An exposed tyrosine, set among the nonpolar side chains of a helix with lysines nearby, is the landmark of this site on the Protein NO VEIN C-terminal domain-containing protein from Eubacteriales. All structures here are computed, and each mutation's effect is inferred from a predicted score, not measured.

Target sequence, possibly one domain of the protein: MINENQVVDYVCKYLEDNNYTVDEHRNTNEKGYDIVAFNENGKKLIIEAKGGTSSKPGTNRYGKDFNQKQVKTHVSVAIYAVGKVINFDPDCEVGIALPENDEHVRAMKKIQKVIDLLAIKVYWVSSNGEVTVE

Starting minibinder, 73 residues: SKEDEYRRMGELLAELERLVAARAPADEPFDTFGPALSLIMSSGDDAETFRHLDAAADTFVEALLQLAERRRQ

The predicted pose of the binder on its target:
Amino acid sequence: MINENQVVDYVCKYLEDNNYTVDEHRNTNEKGYDIVAFNENGKKLIIEAKGGTSSKPGTNRYGKDFNQKQVKTHVSVAIYAVGKVINFDPDCEVGIALPENDEHVRAMKKIQKVIDLLAIKVYWVSSNGEVTVE
Amino acid sequence: SKEDEYRRMGELLAELERLVAARAPADEPFDTFGPALSLIMSSGDDAETFRHLDAAADTFVEALLQLAERRRQ
């Protein structure tokens, strides 16, 4: 499973390849990673990225319920963060970046109506670094 | 203690449920959900904590749907 730093790095690369300027100053006072970028017209994009945890033996493999909590936490933090941006800065575009695996895809599909109605972009990052935007 | 943590999770969940039921405007559900998430994330990986996470997140999704509806109007 790719970690959050890898997710951030791949999405930043994708954005630069698609004519965004990525702001390298992250908000270090919050407990997570924000990607801040600007398109060619100066439109601001904020992406909340979440990744997998370390693969240390015996620390994060307690069956399906543990994996569900981890995934639910990632989605919850992400929708909290982008929801705040939408609520307080409605002209800003927002996105959520996640590792592309069945658990995260399924969890995001459960809230697809929210994603669509709030125009949240979802950046799916494969283990080899390919980024698909939905 | 774990008992104190669960009690606090329940209080935050109840407050979030009240705010969503009242269709509270502005950032009130966010101000409740943020602390709930922080407490849940610091509380470890047990079934009771997961139940609080699941309930709080589902309730907050309803707050987001309310936000989306207001922005469509």

The tyrosine is the target's Y80. The binder lays its second and third helices across the site and meets Y80 with F30, F33 and F60. Every mutation is made in the binder and judged against the current lead, initially the starting design.

The mutant M41R is predicted to bind far more weakly. In the binder's second helix, M41 rests on the target's T73 and V77, whereas the arginine mutant has no reliable docked structure. A charged group probably suits this largely nonpolar patch less well than methionine does.

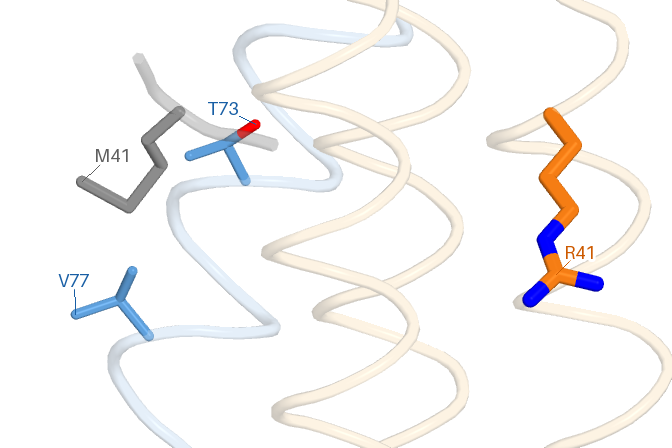
M41R overlaid on the earlier pose beside target T73 and V77, with the old side chain gray, the new one orange and target residues blue. These views use one predicted model apiece and draw its polar contacts as dashes; some don't hold up in repeat predictions, and the text doesn't count them.

For F60Y, the predicted effect is strongly negative. F60 reaches from the third helix to the target's I79 and Y80, and with tyrosine there the complex becomes uncertain. The added hydroxyl may be buried without a hydrogen-bond partner, a costly arrangement.

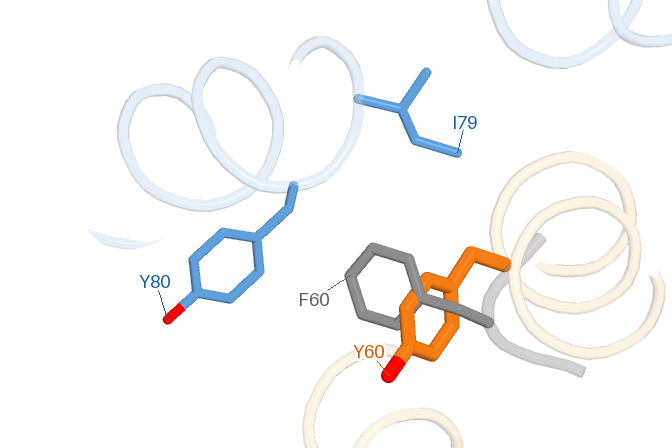
F60Y superimposed on the earlier pose, with target I79 and Y80.

F30Y is heavily disfavored by the calculation. The original ring, on the second helix, lies against the target's Y80, G83, K84 and N87, but the mutant cannot be placed with confidence. Glycine lets a ring approach the helix closely, perhaps leaving no room for a hydroxyl.

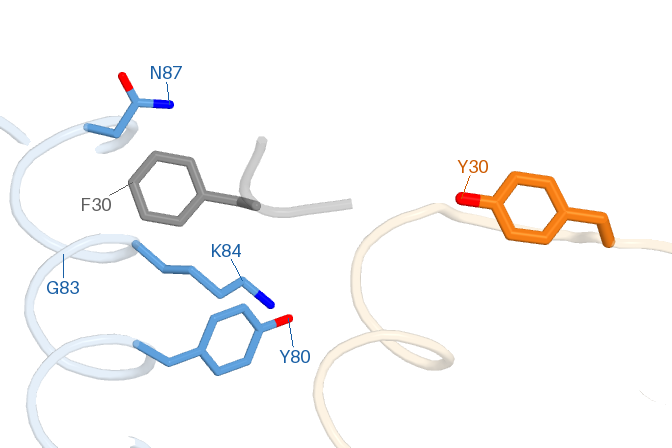
F30Y on the earlier pose, among target Y80, G83, K84 and N87.

With A26G, computed binding goes down sharply. A26 only grazes the target's N87, so lost contact hardly explains why a dependable binding mode disappears. Glycine's flexibility may destabilize the binder's second helix.

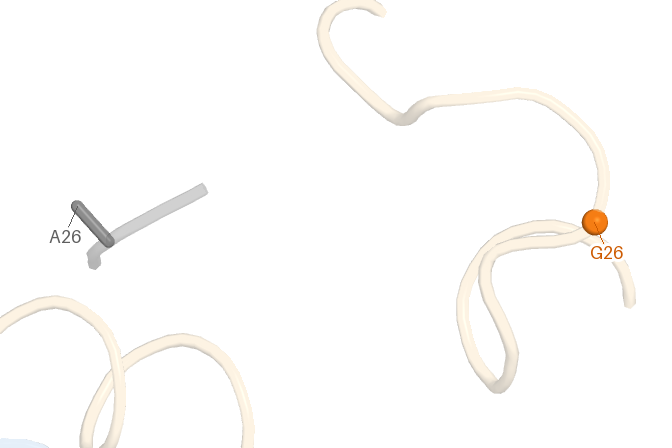
A26G overlaid on the earlier pose, with no target residue close enough to show.

A63F is much inferior by the score. This third-helix alanine has no consistent contact with the target, and the mutant docks unconvincingly. The contacts offer no explanation, although a large ring could disturb the binder's own packing.

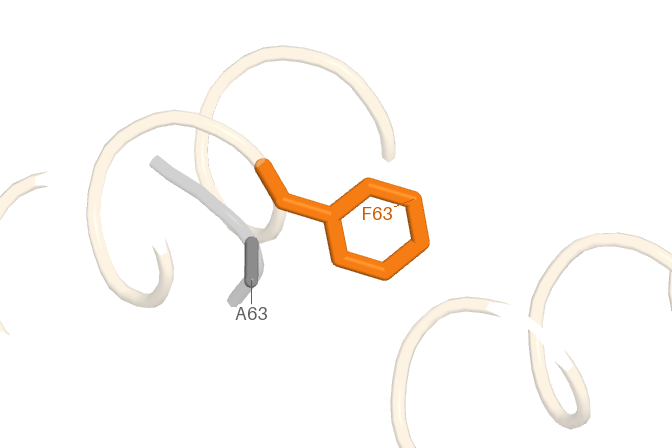
A63F, with no target residue near enough to draw.

The calculation strongly disfavors R71Y. Near the end of the third helix, R71 leans on the target's I86 and hydrogen-bonds to the backbone of I86 and N87. The mutant has no trustworthy placement, possibly because a rigid tyrosine cannot imitate arginine's flexible reach and multiple hydrogen-bond donors.

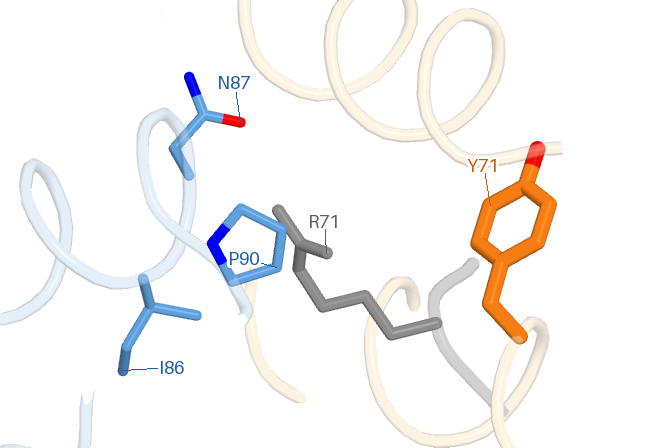
R71Y superimposed on the earlier pose, near target I86, N87 and P90.

M41G lowers computed binding greatly. Glycine leaves no side chain to cover the target's T73 and V77, and no well-defined complex emerges. Together with M41R, this suggests that the position needs nonpolar bulk, which neither replacement properly supplies.

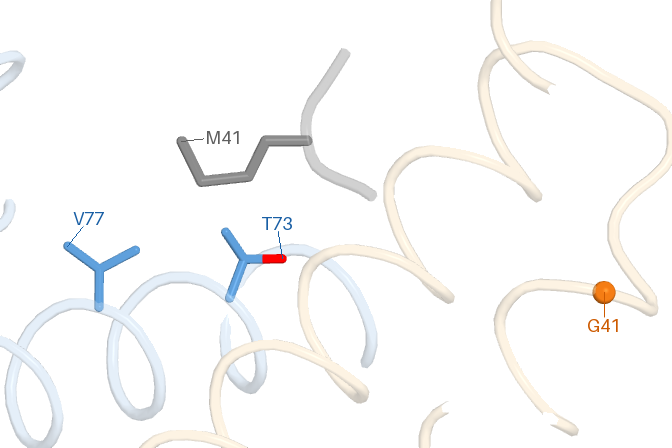
M41G on the earlier pose, opposite target T73 and V77.

F50L has a large negative predicted effect. F50, in the third helix, lies along the target's Q68 and K69, while the leucine mutant's position on the target is unresolved. Hydrophobicity alone is evidently insufficient, and branched leucine may fit these long polar side chains poorly.

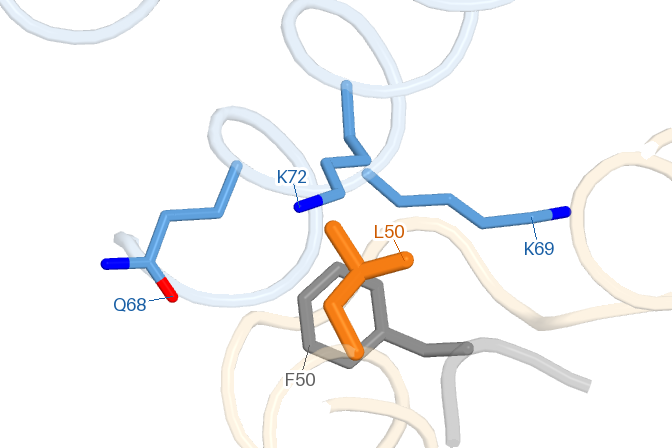
F50L overlaid on the earlier pose, with target Q68, K69 and K72.

Predicted binding is much weaker for A57E. The third-helix alanine lightly brushes the target's K72 and S76, and glutamate yields no credible complex. Pairing with the lysine might seem attractive, but the binder's D54 and D58 already form salt bridges to it, so another acid may crowd like charges together.

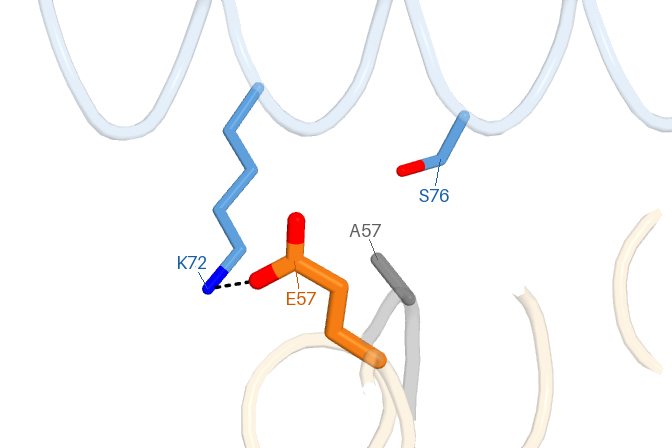
A57E beside target K72 and S76.

A36L is predicted to bind far more tightly and becomes the current lead. Neither alanine nor leucine at this second-helix position touches the target consistently, so direct contacts do not explain the gain. Leucine may fill space within the binder and steady its binding face.

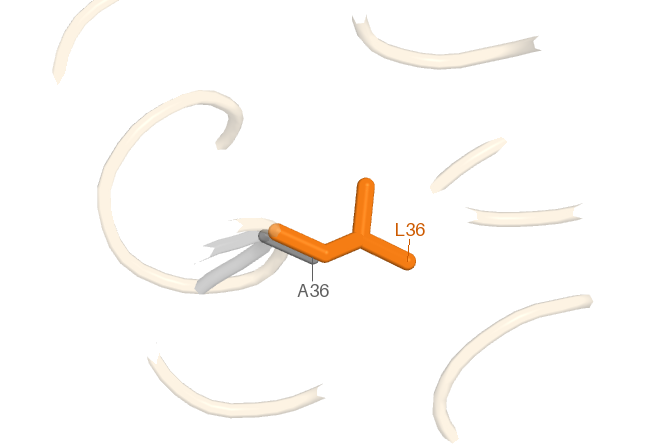
A36L, with no target residue within drawing distance.

Against this new lead, T49V is far inferior by the score. Both side chains, in the third helix, only skim the target's K69, but elsewhere the binder's D58 loses its salt bridge to the target's K72. Removing the threonine hydroxyl may shift the helix, though the cause is uncertain.

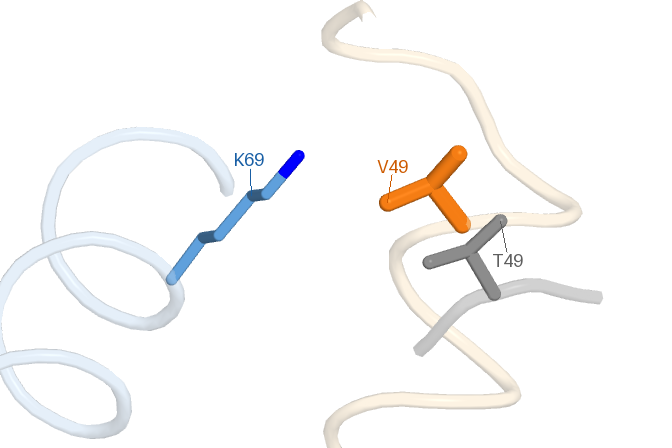
T49V next to target K69.

Computed binding falls steeply with H52F. Neither residue at this third-helix position keeps contact with the target, and the binder's R71 actually gains a hydrogen bond to the backbone of target P90. The contacts leave the decline unexplained.

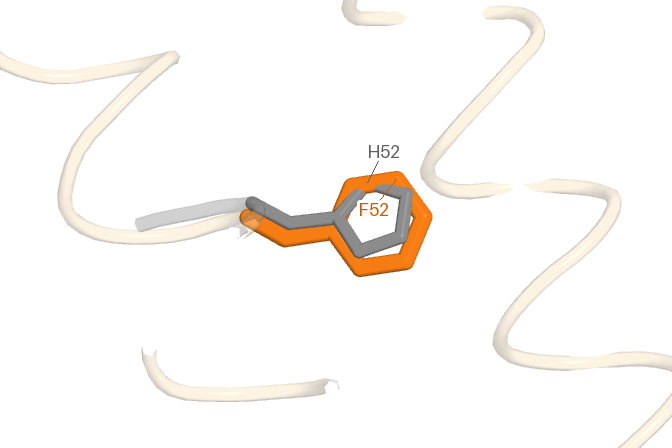
H52F, with no target residue close enough to appear.

A57H is favored by the calculation and joins A36L in the current lead. Where alanine rested only on the target's K72, histidine lies against K72 and V75 and hydrogen-bonds to S76. Its ring offers both packing surface and polar nitrogens without glutamate's negative charge, which plausibly explains their opposite outcomes. Elsewhere, the binder's S43 gains a backbone hydrogen bond to target K69 and its D45 settles against target F66, while the D58 salt bridge to K72 is lost.

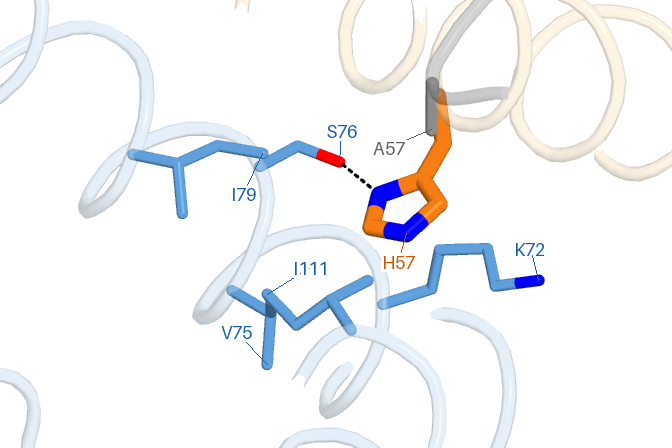
A57H among target K72, V75, S76, I79 and I111.

D27T leaves computed binding essentially unchanged, so the lead keeps aspartate. In the lead, this second-helix residue makes only glancing contact with the target's N87 and F88, and threonine just reaches N87. Such a peripheral position probably contributes little.

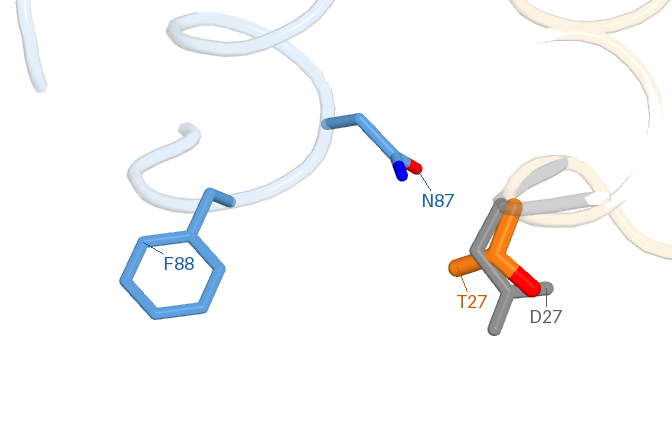
D27T near target N87 and F88.

The predicted effect of F50D is about neutral, and it is not adopted. Aspartate gives up the ring's contact with the target's Q68 but stays against K69 and forms a salt bridge to it. The binder's R71 gains a hydrogen bond to the target's P90 backbone, while the recent S43 and D45 gains disappear. Charge pairing may compensate for lost packing in a way leucine could not, although F50L was made in an earlier lead.

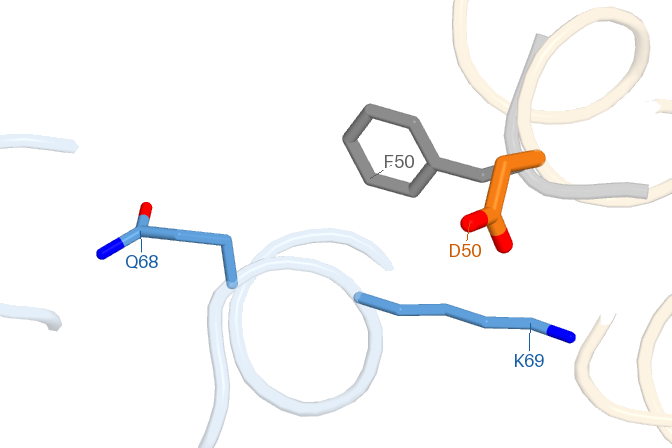
F50D alongside target Q68 and K69.

D54Q is comparable to the lead by the score and is not carried forward. The third-helix aspartate forms a salt bridge with the target's K72, whereas glutamine makes no lasting contact, and the binder's D45 also leaves target F66. The bridge appears dispensable here, perhaps because water competes for exposed charges.

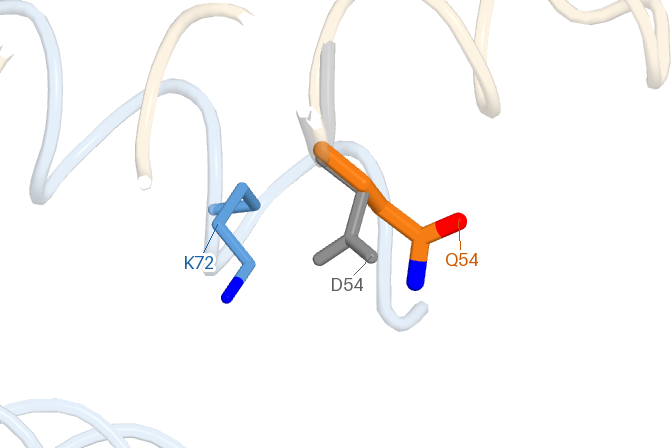
D54Q with target K72.

The best design overall carries A36L and A57H. It has a confidently modelled interface and is predicted to bind far more tightly than the starting design.

Final sequence: SKEDEYRRMGELLAELERLVAARAPADEPFDTFGPLLSLIMSSGDDAETFRHLDAAHDTFVEALLQLAERRRQ

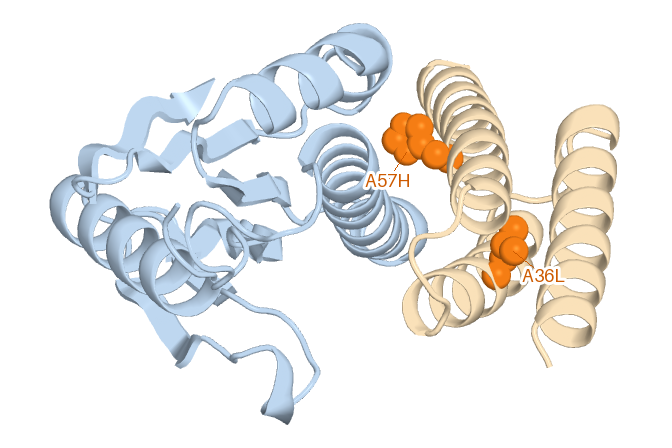
The final complex, with the target pale blue, the binder pale orange and the side chains that differ from the start as orange spheres.

The predictions favor a nonpolar center, with binder F30, F33 and F60 around the target's Y80 and binder L37 and M41 over its V77. Binder V61, L64, L65 and A68 extend this surface across the target's I111, V114, L117 and L118, though none was varied. Histidine is preferred at binder position 57, where it can both pack and hydrogen-bond, and leucine at 36, outside the direct interface.

Toward the edges, the calculation favors arginine over tyrosine at binder position 71, accepts phenylalanine or aspartate at 50 opposite target K69, and tolerates threonine at 27 and glutamine at 54. It disfavors added hydroxyls at 30 and 60, arginine or glycine at 41, leucine at 50 and glutamate at 57. Glycine at 26, valine at 49 and phenylalanine at 52 or 63 are also best avoided, since positions with little or no target contact can still weigh heavily on predicted binding.